Designing a minibinder against a Brachybacterium PTS sugar transporter subunit IIA

Greasy side chains, histidines and charged groups lie close together at this site on the Brachybacterium PTS sugar transporter subunit IIA, so a binder must cover nonpolar surface without stranding polar atoms. Every structure and binding effect here was computed, and none was measured.

The target sequence: MSTSLTQLITDEHVILGARPQSWKDAIRLAAAPLVASASVTDHYIDRMIEVVQAYGPYIVLAPGVALAHAQPDGSVTRTAMSAMTVPEGVSFGHDENDPVRLVLCLAAADSTSHLEALKAFVQIMRDPDAVDRLVLATSPQGFRTLLEPSPL

The starting 84-residue binder: MRERRREIFLKVAERIKEINPRIPDSVWDVLADFLAAFANRPETDPETVVRNLVRFFKVEDDYRSYFEGFDAERVIEIVKEAER

The two are predicted to dock like this:
Amino acid sequence: MSTSLTQLITDEHVILGARPQSWKDAIRLAAAPLVASASVTDHYIDRMIEVVQAYGPYIVLAPGVALAHAQPDGSVTRTAMSAMTVPEGVSFGHDENDPVRLVLCLAAADSTSHLEALKAFVQIMRDPDAVDRLVLATSPQGFRTLLEPSPL
Amino acid sequence: MRERRREIFLKVAERIKEINPRIPDSVWDVLADFLAAFANRPETDPETVVRNLVRFFKVEDDYRSYFEGFDAERVIEIVKEAER
């Protein structure tokens, strides 16, 4: 079974150099490609914002990195992820992990796909320098190359 | 020290499994991998890491029941016990 983030994040799902106005704007911008590819409905975006409103910015799982997600509840058509770089950072209000420079959105159609996506995400978290490198990418293809496991 | 942080996260993971032994191996493996990834991040507070991860799983119906009983106060206590 494939576990590479490169397979979950296509070129059309990469946004580079974004300047969101707020954490809500960051989630909306990061998730927009998933709506455009019909991977999720707009309702899923609302749900991702709602869980942060309800529970705080727990999605900022490591310094500089947020992984937005929500209960799929029929709003996810296919498993997919998006990624957005924010070189100047955006505040989610997390006491320790702000500012966020990489916003990922996870849409998993079922629990098996969800666990596989989380496994793939751990690769970013194992390397504390990954965000610094990813933020420097200048093309979606370059960004995705940085996600590929060795030997590339 | 990364060895000490790894020990803390392993103790936390074991305690979670003791409290809720019905956690499937597939969920357990991801939980353990996720916690282990923070061993290399000295700036991260273990309590914060565990609290965020527990909330991450509890948001979704498929995982919520495995983390019942893990409110913020329980997570704090488990982490503090592991830090001793």

Each design was made from, and compared with, the template, meaning the best binder so far. Swapped residues belong to the binder, and the partners they touch belong to the target.

Asn52Pro replaced a residue in the binder's third helix that lay against Tyr58 and hydrogen-bonded to His94. Computed binding went down. Proline only grazed its neighbours, and probably suffered from both losing the bond and straining the helix.

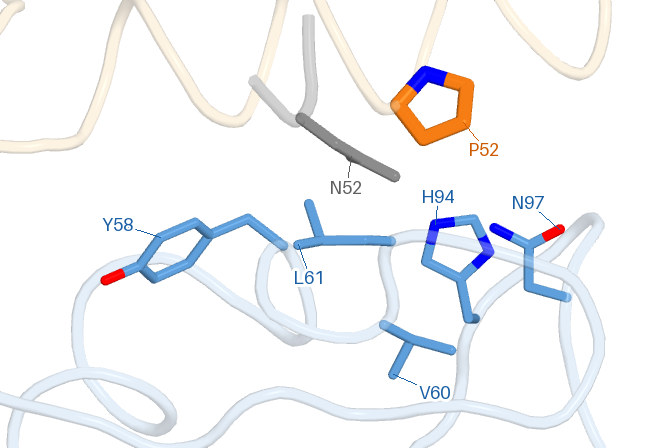
Asn52Pro near target Tyr58 and His94, with the old side chain gray, the new one orange and target residues blue. Dashes in these pictures mark polar contacts in a single prediction; the text counts only contacts that most of the models share.

Glu60Gly changed a loop residue that touched Ala70 and hydrogen-bonded to His69 and His114. The design was far inferior by the score. Glycine merely brushed His114, suggesting that the histidines needed a polar group long enough to reach both.

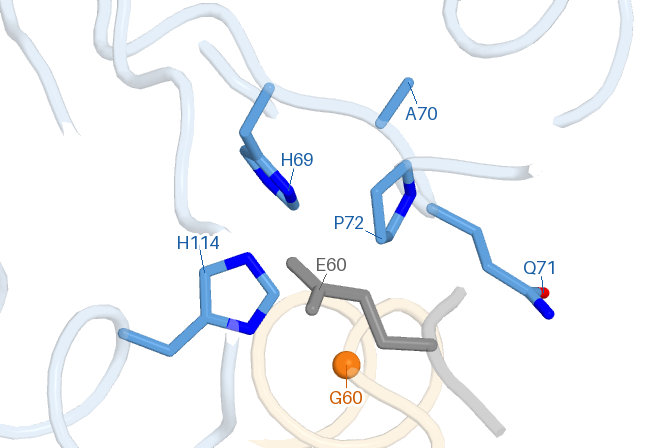
Glu60Gly beside target His69, Ala70 and His114.

Asp33Met, in the second helix, altered a residue only faintly in touch with Val122 and Arg126. It was predicted to be tolerated. Methionine rested against Lys119, apparently to no net benefit, and was not kept.

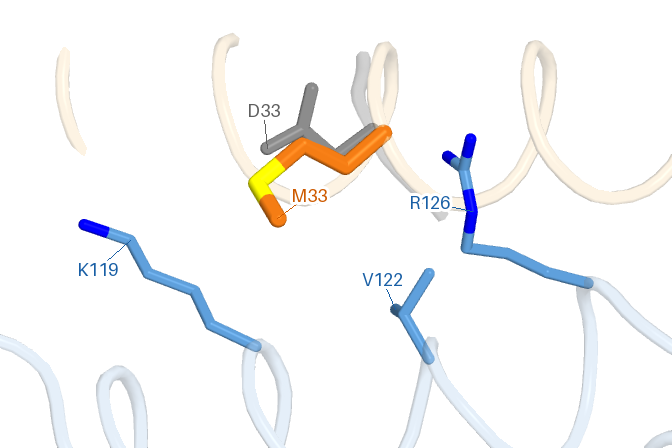
Asp33Met among target Lys119, Val122 and Arg126.

Glu60Ser came with Tyr63Ser. The glutamate had bridged the histidines, while the tyrosine covered Ser111, His114 and Leu115, bonding to His114 and the Ser111 backbone. Computed binding fell sharply. Ser60 touched His114 without a hydrogen bond, and Ser63 had no lasting partner. Both were probably too short, though their shares of the loss could not be separated.

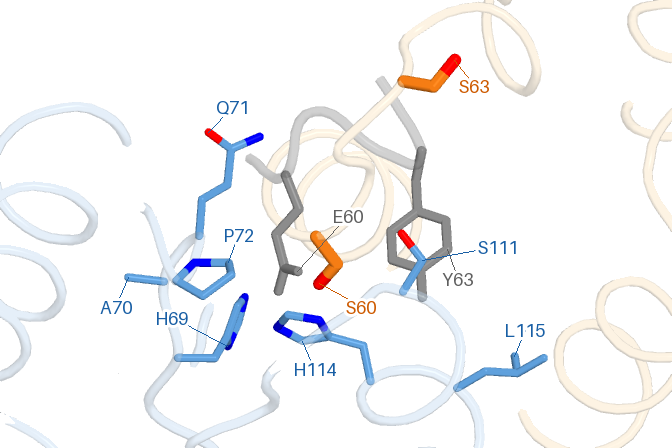
Glu60Ser and Tyr63Ser with target His69, Ser111, His114 and Leu115.

Phe34Leu and Asn40Tyr changed a ring lying against Leu61, Phe121 and Val122, and an amide skimming Arg126 and Pro128. The score hardly moved. Leucine retained only Val122, while tyrosine leaned on Arg126. Either the lost contacts mattered little or the new one compensated.

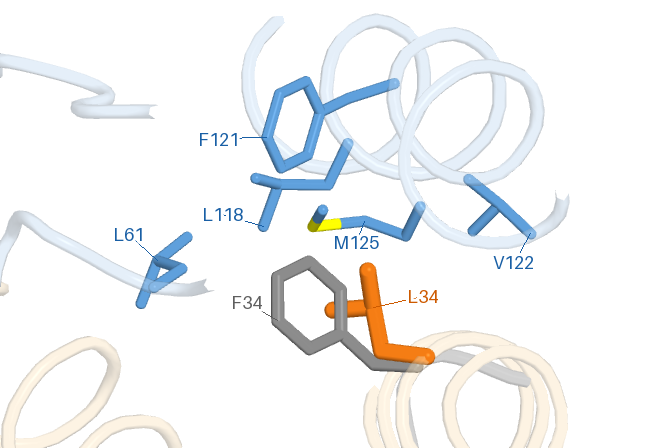
Phe34Leu facing target Leu61, Phe121 and Val122.

Asp45Pro was paired with Val59Tyr. The loop aspartate sat near the like-charged Glu96, and the third-helix valine met Tyr55, Tyr58 and His69. Together the swaps were predicted to be damaging. Proline scarcely reached Glu96, and Tyr59 kept the two tyrosines but lost His69. The ring may have fitted poorly, but neither swap could be blamed alone.

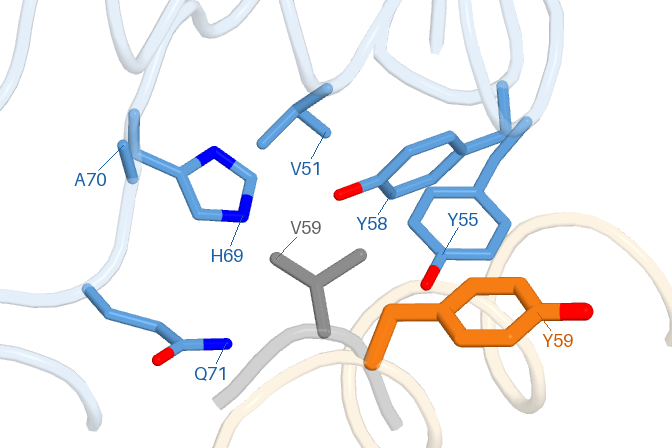
Val59Tyr beside target Tyr55, Tyr58 and His69.

Phe34Met and Phe56Gly removed the ring by Phe121 and a third-helix ring nestled among Tyr58, Leu61, Leu67, His69 and Leu118. Computed binding dropped steeply. Methionine held only Val122, and glycine just grazed Tyr58. Since Leu34 had shed the same contacts in a tolerated design, the emptied pocket at 56 was the likelier cause.

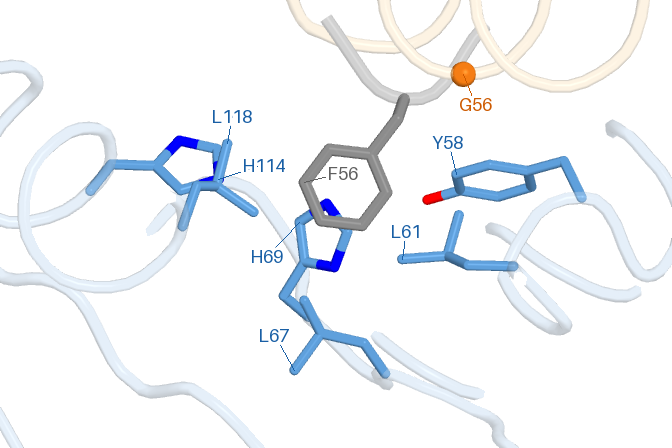
Phe56Gly amid target Tyr58, Leu61, Leu67, His69 and Leu118.

Asp33Val and Asp45His replaced the aspartate loosely facing Val122 and Arg126 and the one near Glu96. This design scored as much inferior. Valine settled against Val122, histidine found no stable partner, and the binder's Val27, Phe38 and Arg41 each lost a contact. These changes did not explain so large a drop.

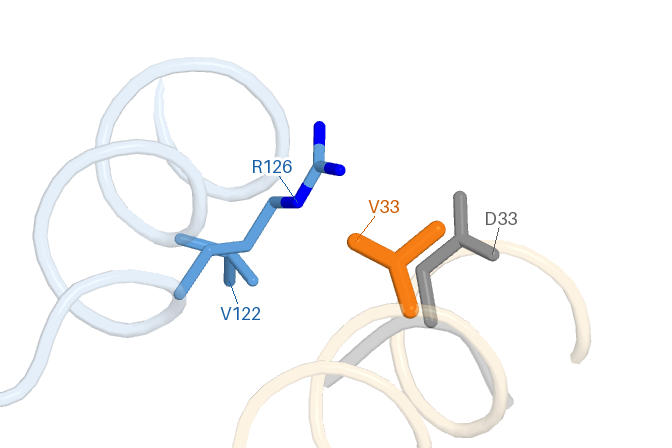
Asp33Val near target Val122 and Arg126.

Arg41Lys altered a loop residue that spanned Ala62, Met125 and Pro128 and bonded to the Met125 backbone. Computed binding declined. Lysine kept the charge and the bond but touched only Met125, so arginine's broad, flat end had probably supplied useful coverage.

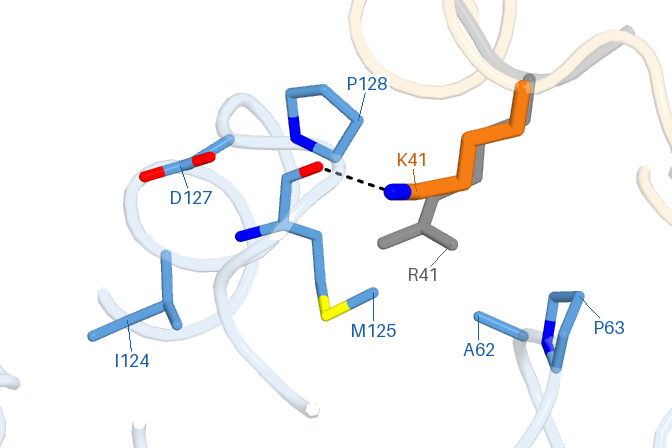
Arg41Lys with target Ala62, Met125 and Pro128.

Arg41Tyr changed the same arginine, together with Asp62Phe at a loop residue touching only Ser111. The design was superior by the score and became the template. Tyrosine preserved arginine's contacts, including the backbone bond, and added Pro63. Phenylalanine spread over Pro72, Asp110, Ser111 and His114. Both rings plausibly buried more surface, although neither was tested alone.

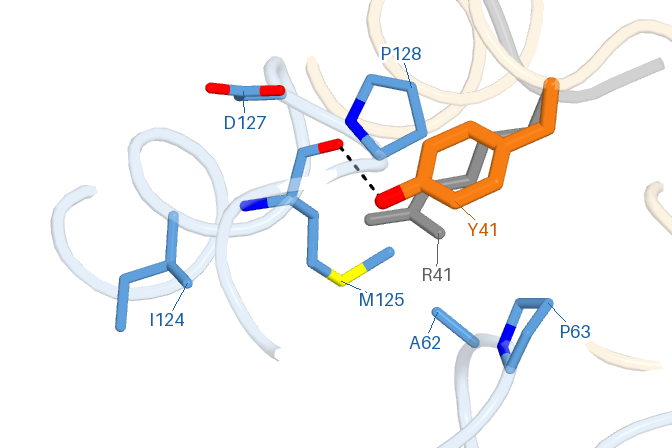
Arg41Tyr with target Ala62, Pro63, Met125 and Pro128.

Thr48Ala trimmed a third-helix residue resting against Glu96. Computed binding held level, and the template stayed. Alanine still reached Glu96, so the hydroxyl seemed dispensable.

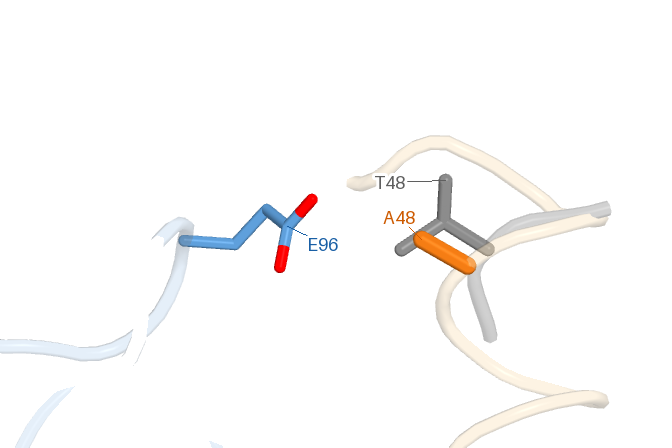
Thr48Ala next to target Glu96.

Phe38Tyr added a hydroxyl to a second-helix ring contacting Leu61, Ala62 and Met125. The swap was predicted to be neutral. Tyrosine bonded to the Leu61 backbone but gave up Ala62, and the new bond may only have repaid the cost of taking the hydroxyl out of water.

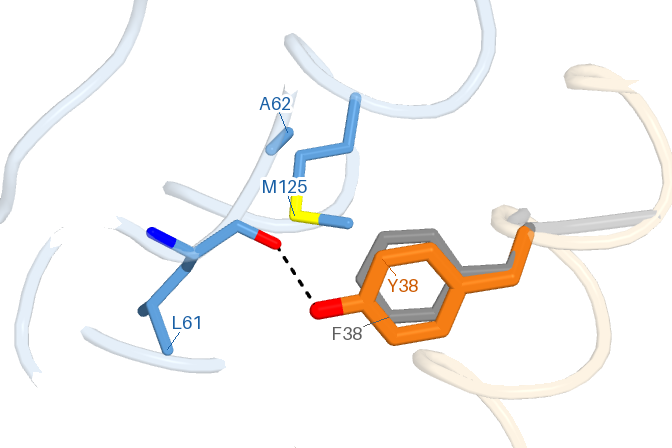
Phe38Tyr facing target Leu61, Ala62 and Met125.

Ala37Ser and Tyr41Val changed a second-helix alanine against Met125 and Arg126, and the tyrosine stretching from Ala62 to Pro128. The pair was predicted to be severely damaging. Serine kept only Arg126, while valine lost the backbone bond and hardly reached Met125 or Pro128. Lost coverage at 41 would fit the lysine result, though serine may have contributed.

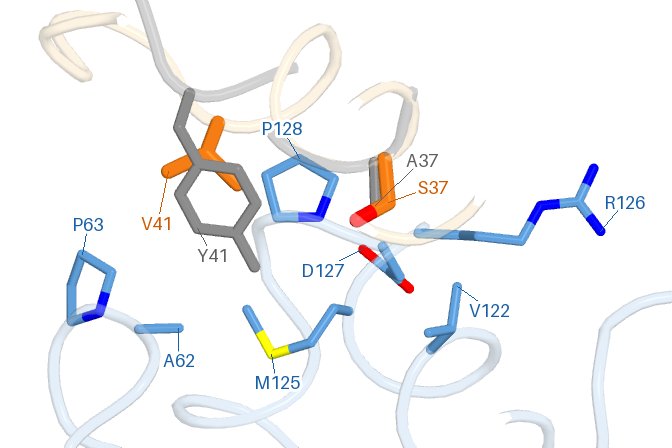
Tyr41Val and Ala37Ser near target Ala62, Met125, Arg126 and Pro128.

Asp61Asn and Phe62Arg replaced a loop residue against Gln71 and the ring covering Pro72, Asp110, Ser111 and His114. Computed binding was essentially unchanged. Asparagine stayed with Gln71, and arginine retained Ser111 and His114, hinting that position 62 did not strictly need a ring.

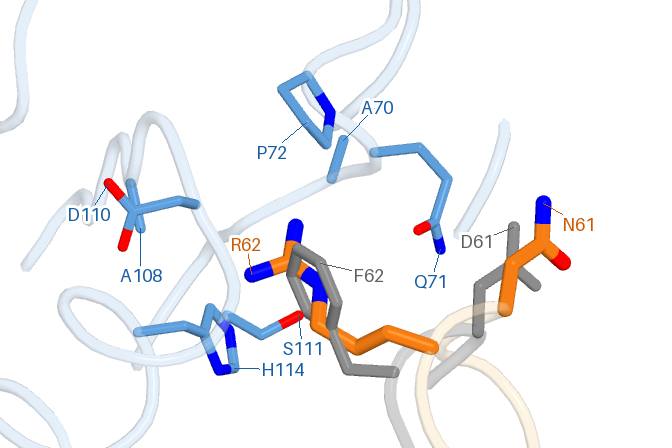
Phe62Arg and Asp61Asn near target Gln71, Pro72, Ser111 and His114.

Phe38Met put a flexible chain in place of the ring against Leu61, Ala62 and Met125. It scored about even with the template. Methionine kept only Ala62, so this position appeared forgiving of sizeable, largely nonpolar side chains.

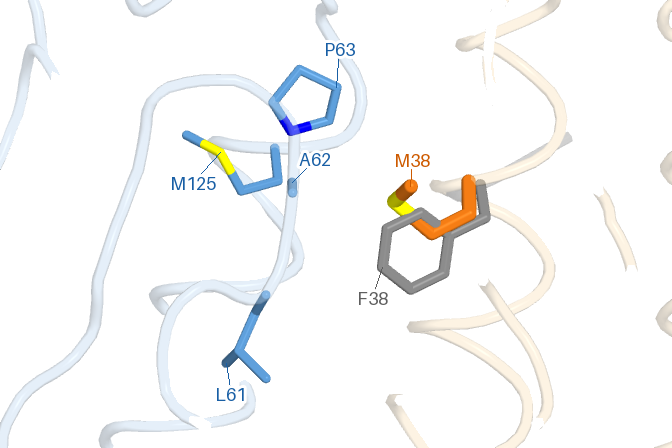
Phe38Met by target Leu61, Ala62 and Met125.

Asp45Pro was then made alone, in a template where the aspartate had no consistent partner. Computed binding went up, and this design became the template. Proline lay against Glu96, while the binder's Tyr41 gained a bond to the Asp127 backbone and its Thr44 one to Asn97. Proline may have stiffened the loop favorably. Charge removal alone was a weaker explanation, since the earlier pairs containing His45 or Pro45 had removed that charge too.

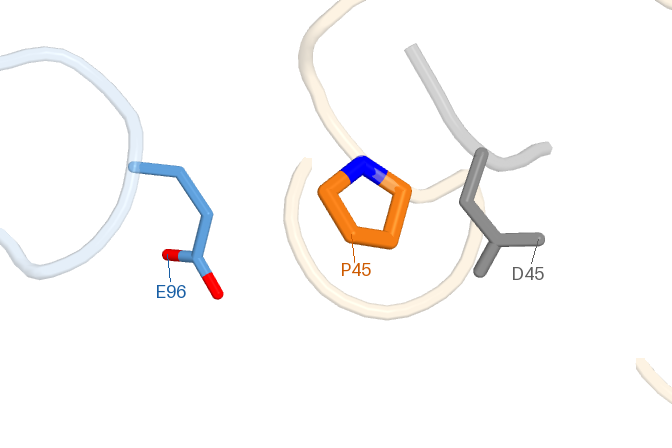
Asp45Pro beside target Glu96.

Asp33Leu was combined with Val59Tyr. The aspartate now formed a salt bridge with Arg126, and the valine touched Val51, Tyr55, Tyr58 and His69. The pair was predicted to be tolerated and was not kept. Leucine moved to Lys119, and Tyr59 held only the two tyrosines. The salt bridge thus seemed expendable, and the earlier loss with Tyr59 may have depended on its context.

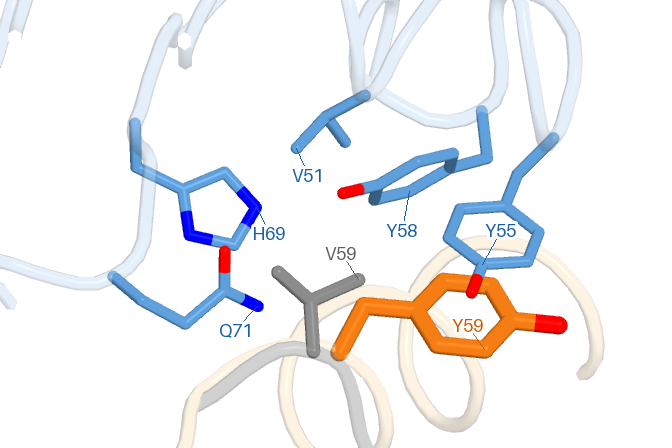
Val59Tyr among target Val51, Tyr55, Tyr58 and His69.

The best design carried Arg41Tyr, Asp62Phe and Asp45Pro. It was far superior to the start by the score, with a confidently predicted interface.

Its sequence: MRERRREIFLKVAERIKEINPRIPDSVWDVLADFLAAFANYPETPPETVVRNLVRFFKVEDFYRSYFEGFDAERVIEIVKEAER

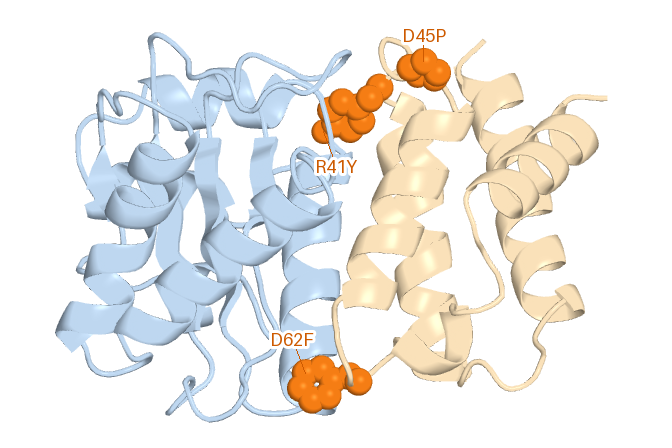
The final complex, with the target pale blue, the binder pale orange and side chains differing from the start as orange spheres.

The predictions favored a binder with Glu60 reaching both target histidines, and a broad side chain such as tyrosine at 41 covering the target's Met125 and Pro128 while bonding to its backbone. They also supported keeping the binder's Phe56 in its largely nonpolar pocket and Tyr63 against the target's His114 and Leu115, although those two were changed only in paired swaps. Proline suited binder loop position 45 once Tyr41 and Phe62 were present, and either phenylalanine or arginine served at 62.

Binder positions 33, 34, 38, 48 and 59 accepted some substitutions without predicted gain, though each except 38 and 48 also featured in a damaging pair. The predictions argued against small side chains at 41, 56, 60 and 63, lysine at 41, and proline within the helix at 52.